Biochemist: The target is mitochondrial glutaredoxin-2 from Brachycera: MGSVVSQLPKASIVDMSSPQAVFVQNTLKQHKVVIFSKSSCPYCSMAKDQFKKLNVPYHVVELDQRNDCSDIQNVLGEMTGARTVPRCFIDGTFIGGGTDVKKMYETGALQKYFN

The starting design is a 94-residue minibinder: QSFIDELIDEMNKAMDKLPLPKMMKKMKKNQKKRNKRQLKEQGSDGEKALKKAYNIARDFSDDMLAVGVSKKIRKKYMKGIKKLIIKMAKKLNQ

Here is the predicted structure of the unmutated complex.
């Protein structure tokens, strides 16, 4: 009884040398635009739409289709301050969630990353 | 396997009780698929299944946060999940 409850995950230190942390870092090295996403999330679709309108390549990691979804969300929480999706990156730098990316498009800031 | 099936059913019921906005309809449907897929992977290991259930429920709470669902609703959900885990843990000790 108490042993299962006491073993429930607690707010803990995120291991930035974990396979999931390595996966995130490698993904950011391999692609100019990376969106950590969930396939049914409307704000994730919003983020993707902005890059689609720019006709630029964007790499998507669909976390809800992965068995290690929670671990990757922990890594992103440590890196960006939130576990929520989307988490959008350009040139390895976190640029925001879906509404942030849309606002950057509307102001012209997003376009500057692609000349 | 009836333990895992009951856990899946109860987790799905916990989501169905929540007054979620229409925009979460697909996310809830996908979460039910995730509950089934990931908890079935635990096989007969009930303790690991309970820990996994907590993690995937917490992920759905973050999904609710992302679309602006109130803290009150998210807390109600997680309290329900914790109560469910205590209930199911008692069954493992029987």
């Amino acid at each position: 009884m108490g042993s299962v409850v006491s073993q429930l995950p607690k707010a803990s230190i995120v291991d930035m040398s974990s396979p999931q942390a390595v996966f995130v870092q490698n993904t950011l090295k391999q692609h100019k635009v990376v969106i950590f996403s969930k396939s049914s999330c409307p704000y994730c679709s919003m983020a993707k739409d902005q890059f689609k309108k720019l006709n630029v390549p964007y790499h998507v990691v669909e976390l809800d289709q992965r068995n290690d979804c929670s671990d990757i969300q922990n890594v992103l929480g440590e890196m960006t301050g939130a576990r929520t999706v989307p988490r959008c990156f350009i040139d390895g730098t976190f640029i925001g969630g879906g509404t942030d990316v849309k606002k950057m498009y509307e102001t012209g800031a997003l376009q500057k990353y692609f000349n | 396997q009836s333990f895992i099936d009951e856990l899946i059913d109860e987790m799905n019921k916990a989501m169905d009780k929540l007054p979620l906005p229409k925009m979460m309809k697909k996310m809830k449907k996908n979460q039910k698929k995730r509950n089934k897929r990931q908890l079935k992977e635990q096989g007969s290991d009930g303790e690991k299944a309970l820990k996994k259930a907590y993690n995937i429920a917490r992920d759905f709470s973050d999904d609710m946060l992302a679309v602006g669902v109130s803290k009150k609703i998210r807390k109600k959900y997680m309290k329900g999940i914790k109560k469910l885990i205590i209930k199911m843990a008692k069954k493992l000790n029987q």

How does it sit?

Structural biologist: Binder helix 2 runs past the target's Ser40 to Tyr43 and Asp64 to Cys69. Helix 3 stretches from target Val4 to Tyr43, forming salt bridges with target Lys38 and Arg83, while helix 4 covers the target's N-terminal end. Every structure and change in binding here is computed, not measured.

Biochemist: Binder Asp59, in helix 3, hydrogen-bonds to target Ser70 and pairs with Arg83. Is Asp59→Glu bad news for binding?

Structural biologist: No, the prediction is good news, and this becomes the running best. Glu59 gives up the salt bridge but packs against target Cys69 and hydrogen-bonds to both the side chain and backbone of Ser70. The extra reach probably seats its carboxylate better.

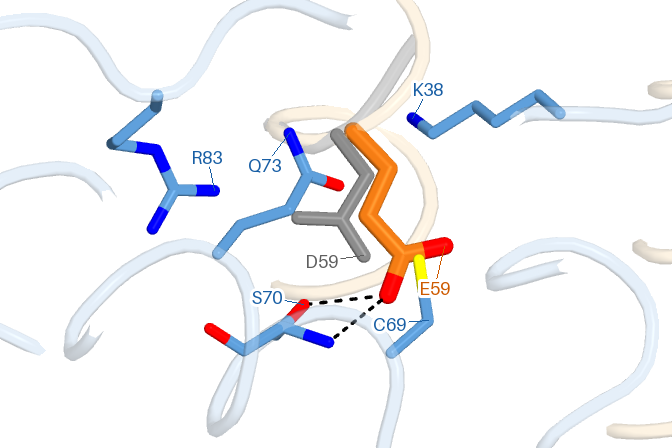
Asp59→Glu near target Lys38, Cys69, Ser70 and Arg83, with the old side chain gray, the new one orange and target residues blue. Dashes in these pictures mark polar contacts in a single prediction; some don't hold up in repeat predictions, and the text doesn't count them.

Biochemist: Binder Arg34 rests on target Asp64 and bonds to its backbone; binder Asn93 touches target Met1. Where does Arg34→Gln with Asn93→Ala stand?

Structural biologist: Behind the running best in predicted binding. Gln34 keeps the hydrogen bond without the packing, and Ala93 has no lasting contact. This design alone cannot say which is responsible.

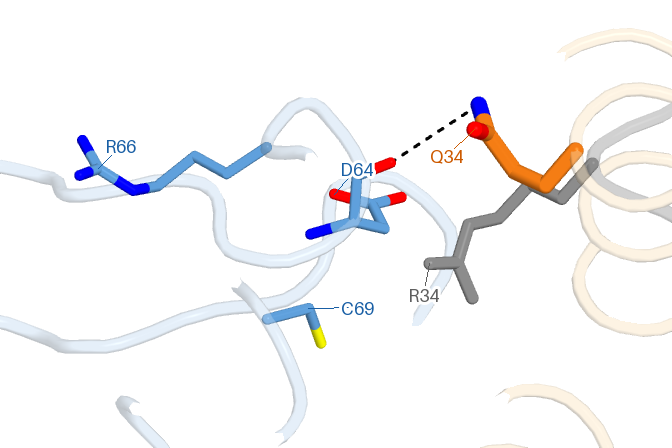
Arg34→Gln near target Asp64, Arg66 and Cys69.

Biochemist: Binder Gln38, in helix 2, only grazes target Arg66 and Asn67. Does Gln38→Thr bind more tightly?

Structural biologist: No, predicted binding is essentially unchanged, so Gln38 stays. Thr38 falls short of the target, but there was apparently little to lose.

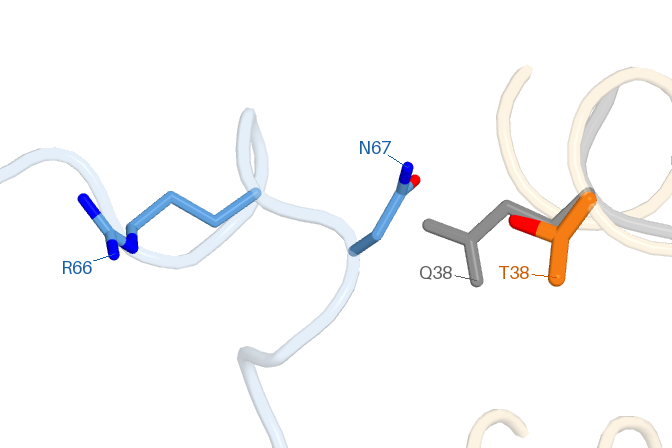
Gln38→Thr near target Arg66 and Asn67.

Biochemist: Binder Asn30 touches target Ser40 and hydrogen-bonds to Asp64; binder Leu65 lies against target Thr84. With Asn30→Lys and Leu65→Val, would the complex be more or less stable?

Structural biologist: Much less stable, by prediction, with no reliable placement of the binder. Lysine may be too long for that polar link, or valine too short to cover Thr84.

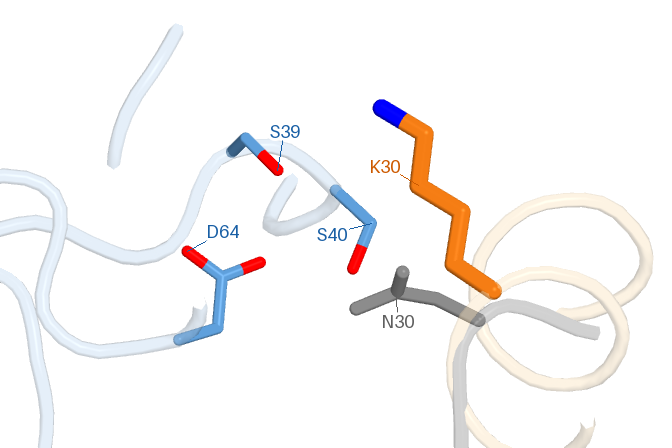
Asn30→Lys near target Ser39, Ser40 and Asp64.

Biochemist: Binder Glu59 holds target Ser70, and Leu65 meets target Thr84. Does Glu59→Val with Leu65→Tyr enhance affinity?

Structural biologist: No, predicted affinity is greatly diminished, and the arrangement is uncertain. Valine's side chain cannot hydrogen-bond and tyrosine may crowd Thr84; either could matter.

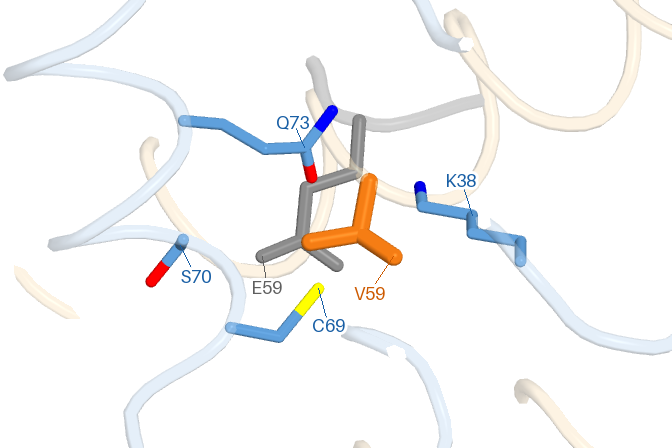
Glu59→Val near target Lys38, Cys69, Ser70 and Gln73.

Biochemist: State how Glu59→Leu alone alters the interaction at target Cys69 and Ser70.

Structural biologist: The predicted interaction is sharply diminished, leaving no trustworthy model of the complex. Leucine offers similar bulk without the carboxylate, so packing alone seems insufficient here.

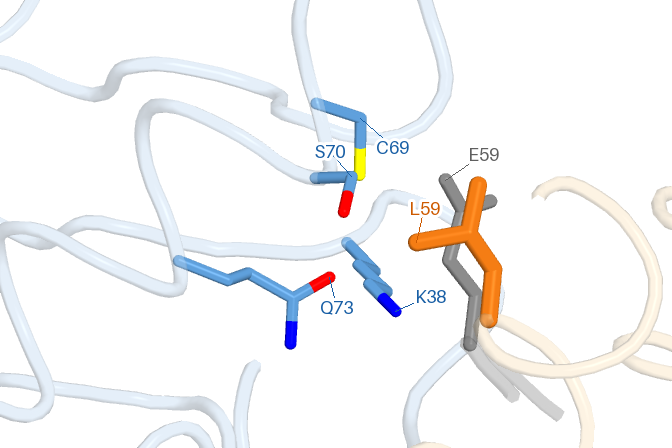
Glu59→Leu near target Lys38, Cys69, Ser70 and Gln73.

Biochemist: Binder Asp63, in helix 3, forms a salt bridge with target Lys38. Is Asp63→Glu bad news?

Structural biologist: Yes, very bad news for predicted binding, and the binder finds no convincing position. The charge is unchanged, so this site probably lacks room for the extra methylene.

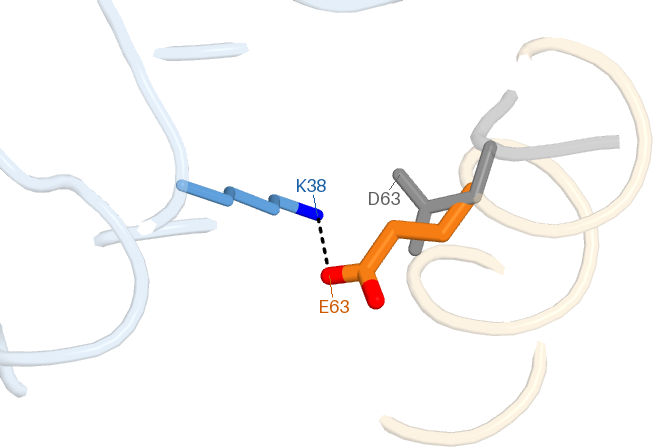
Asp63→Glu near target Lys38.

Biochemist: Binder Asn93, at the end of helix 4, touches target Met1. Where does Asn93→Ala stand by itself?

Structural biologist: Far ahead in predicted binding, making it the running best. Ala93 has no steady contact, though elsewhere binder Arg34 gains a hydrogen bond to the backbone of target Arg66, and binder Gln38 one to target Asn67. Alanine may steady the helix, but local contacts don't explain the gain. The result also points to Arg34→Gln as the liability in the earlier pair.

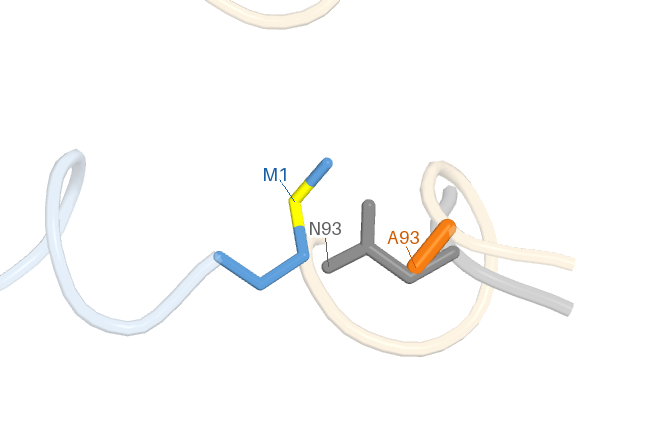
Asn93→Ala near target Met1.

Biochemist: Binder Leu50 packs against target Val4, and Asp63 pairs with target Lys38. Does Leu50→Phe with Asp63→Tyr bind more tightly?

Structural biologist: No, predicted binding is far weaker, with no dependable docking. Tyrosine removes the charge and adds bulk where even glutamate fares poorly, though Phe50 may contribute too.

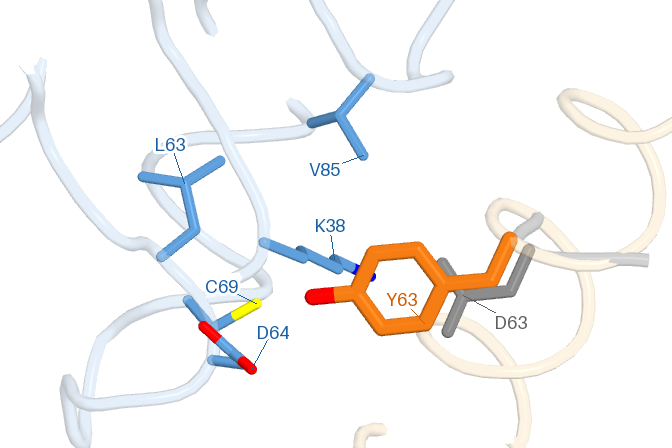
Asp63→Tyr, laid onto the earlier design's pose, near target Lys38, Leu63, Asp64, Cys69 and Val85.

Biochemist: Binder Val67, in helix 3, sits against target Tyr43. Would Val67→Phe make the complex more or less stable?

Structural biologist: Far less stable, as modelled. Phe67 touches target Cys41 and Pro42 as well as Tyr43, but more contact need not mean a better fit. The ring may be too large for this spot.

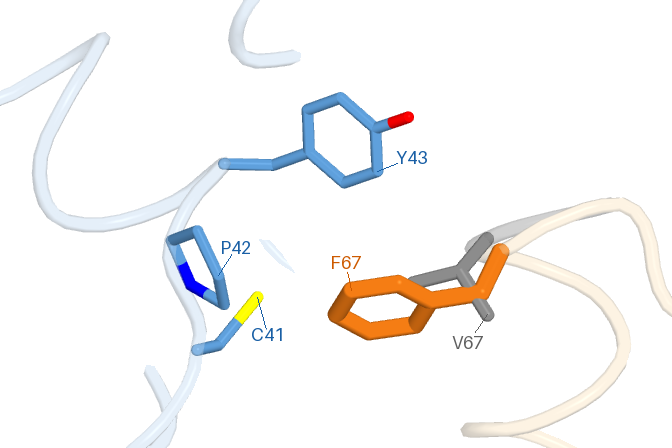
Val67→Phe near target Cys41, Pro42 and Tyr43.

Biochemist: Binder Glu59 still hydrogen-bonds to target Ser70. Does Glu59→Lys enhance affinity?

Structural biologist: No, computed affinity is greatly diminished, and the binder's placement is unclear. Lysine cannot accept hydrogen bonds as a carboxylate does, and target Arg83 may repel it.

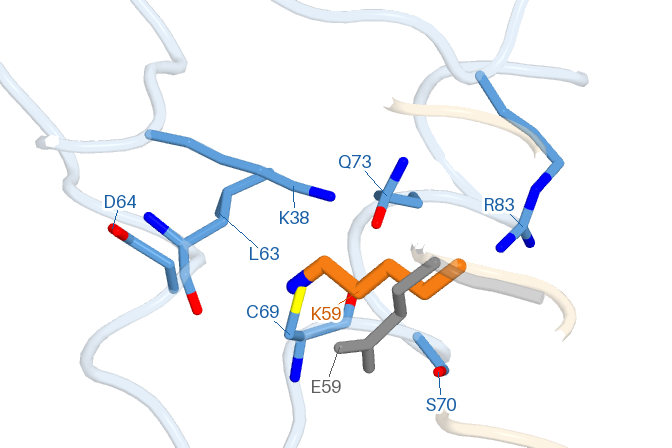
Glu59→Lys, laid onto the earlier design's pose, near target Lys38, Asp64, Cys69, Ser70 and Arg83.

Biochemist: Binder Lys52, in helix 3, hydrogen-bonds to the backbone of target Asn67. State how Lys52→Arg alters the interaction.

Structural biologist: It is predicted to be strongly diminished. Arg52 merely brushes Asn67, and the bonds from binder Arg34 and Gln38 to target Arg66 and Asn67 disappear. The broader guanidinium group probably unsettles this loop's network.

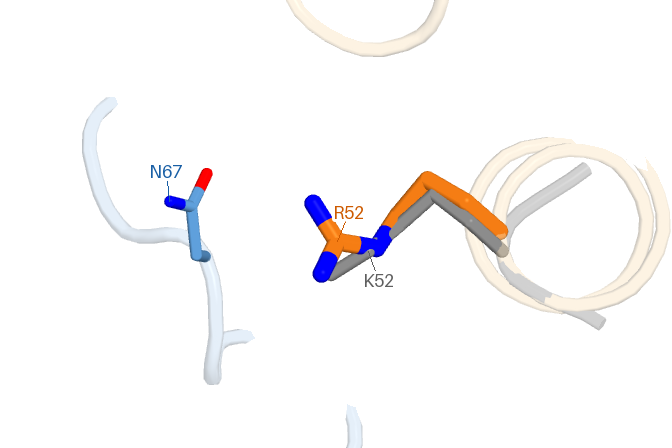
Lys52→Arg near target Asn67.

Biochemist: Binder Glu41 skims target Asn67, and binder Glu47 rests on target Val4. Is Glu41→His with Glu47→Trp bad news?

Structural biologist: No, it is predicted good news, and both enter the running best. His41, in helix 2, makes no persistent contact, while Trp47, in helix 3, packs against Val4. A ring might suit that nonpolar neighbor, but the pair cannot apportion credit.

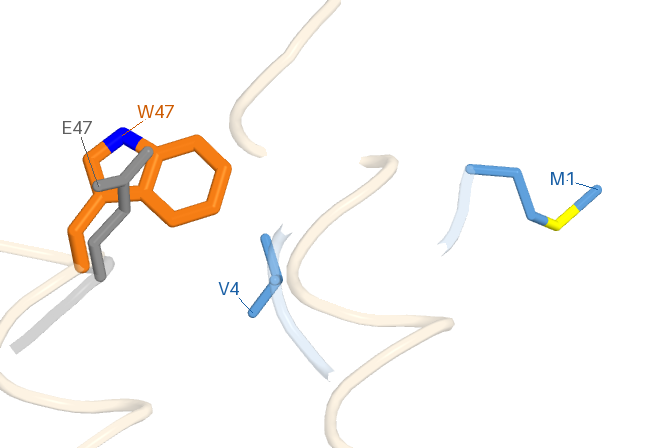
Glu47→Trp near target Met1 and Val4.

Biochemist: Binder Leu65 lies against target Thr84. Where does Leu65→Lys stand?

Structural biologist: Far behind in predicted binding, without a credible bound arrangement. A charged side chain probably suits this packing site poorly, especially beside target Arg83.

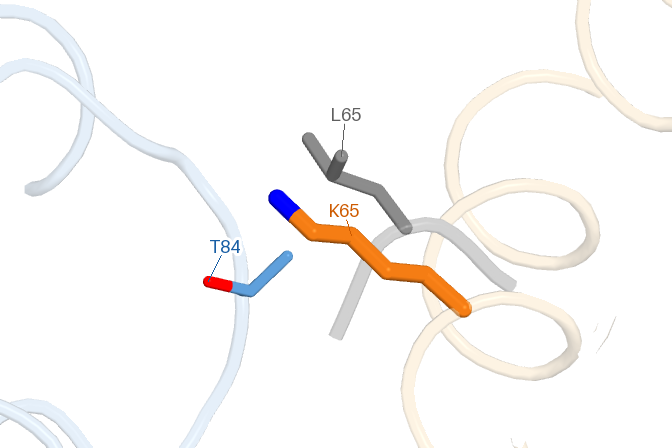
Leu65→Lys near target Thr84.

Biochemist: Binder Trp47 covers target Val4. Does the reversal, Trp47→Glu, bind more tightly?

Structural biologist: No, predicted binding is about the same, so Trp47 stays. Glu47 also packs against Val4, while binder Leu50 regains contact with Val4 and Lys51 with target Gln7. The earlier gain therefore seems to owe more to His41, although its contacts don't show why.

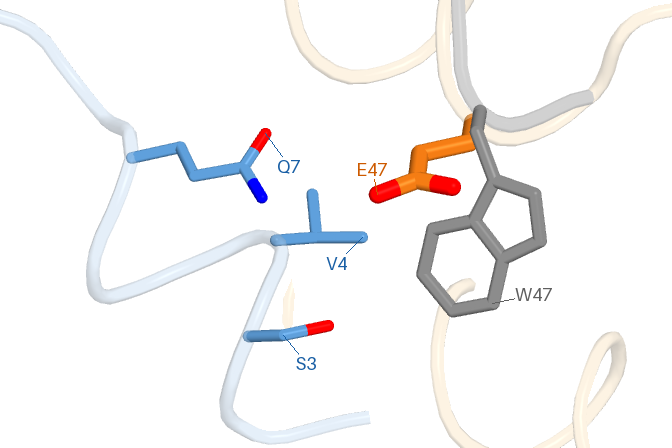
Trp47→Glu near target Ser3, Val4 and Gln7.

Biochemist: Binder Val67 still meets target Tyr43. With His41 and Trp47 present, would Val67→Phe make the complex more or less stable?

Structural biologist: Less stable in the prediction. Phe67 again spreads over target Cys41, Pro42 and Tyr43, and binder Asp62 loses its hydrogen bond to target Gln73. The ring may be nudging helix 3 out of place.

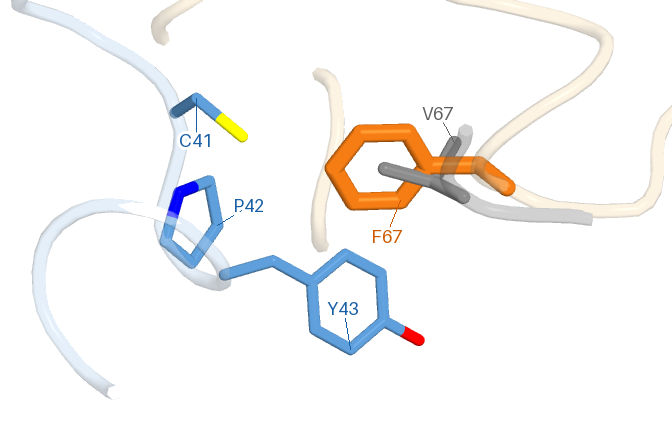
Val67→Phe near target Cys41, Pro42 and Tyr43.

Biochemist: Which design is best overall?

Structural biologist: The one carrying Glu41→His, Glu47→Trp, Asp59→Glu and Asn93→Ala. It is predicted to bind far better than the start, with a confidently modelled interface.

Its sequence is: QSFIDELIDEMNKAMDKLPLPKMMKKMKKNQKKRNKRQLKHQGSDGWKALKKAYNIAREFSDDMLAVGVSKKIRKKYMKGIKKLIIKMAKKLAQ

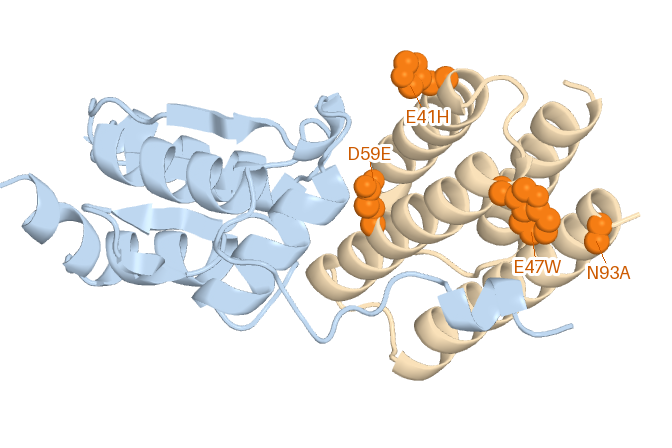
The final complex, with the target pale blue, the binder pale orange and side chains that differ from the start as orange spheres.

Biochemist: What does this target want from a binder?

Structural biologist: The predictions favor acids of the right length on helix 3: Glu59 for target Ser70 and Asp63 for target Lys38, with the untested Asp62 pairing with target Arg83. Beside them, they favor moderate-sized nonpolar side chains, Leu65 against target Thr84 and Val67 against target Tyr43. Binder Arg34 and Lys52 supply hydrogen bonds to the target's backbone between Asp64 and Asn67. At the edges, Ala93 and probably His41 help without steady contacts, while binder positions 38 and 47 tolerate the changes tried.

The predictions argue against a nonpolar or positive residue at binder position 59, a longer side chain at 63, lysine at 65 and phenylalanine at 67. Even substitutions that keep the charge, such as Lys52→Arg, can cost a great deal of predicted binding.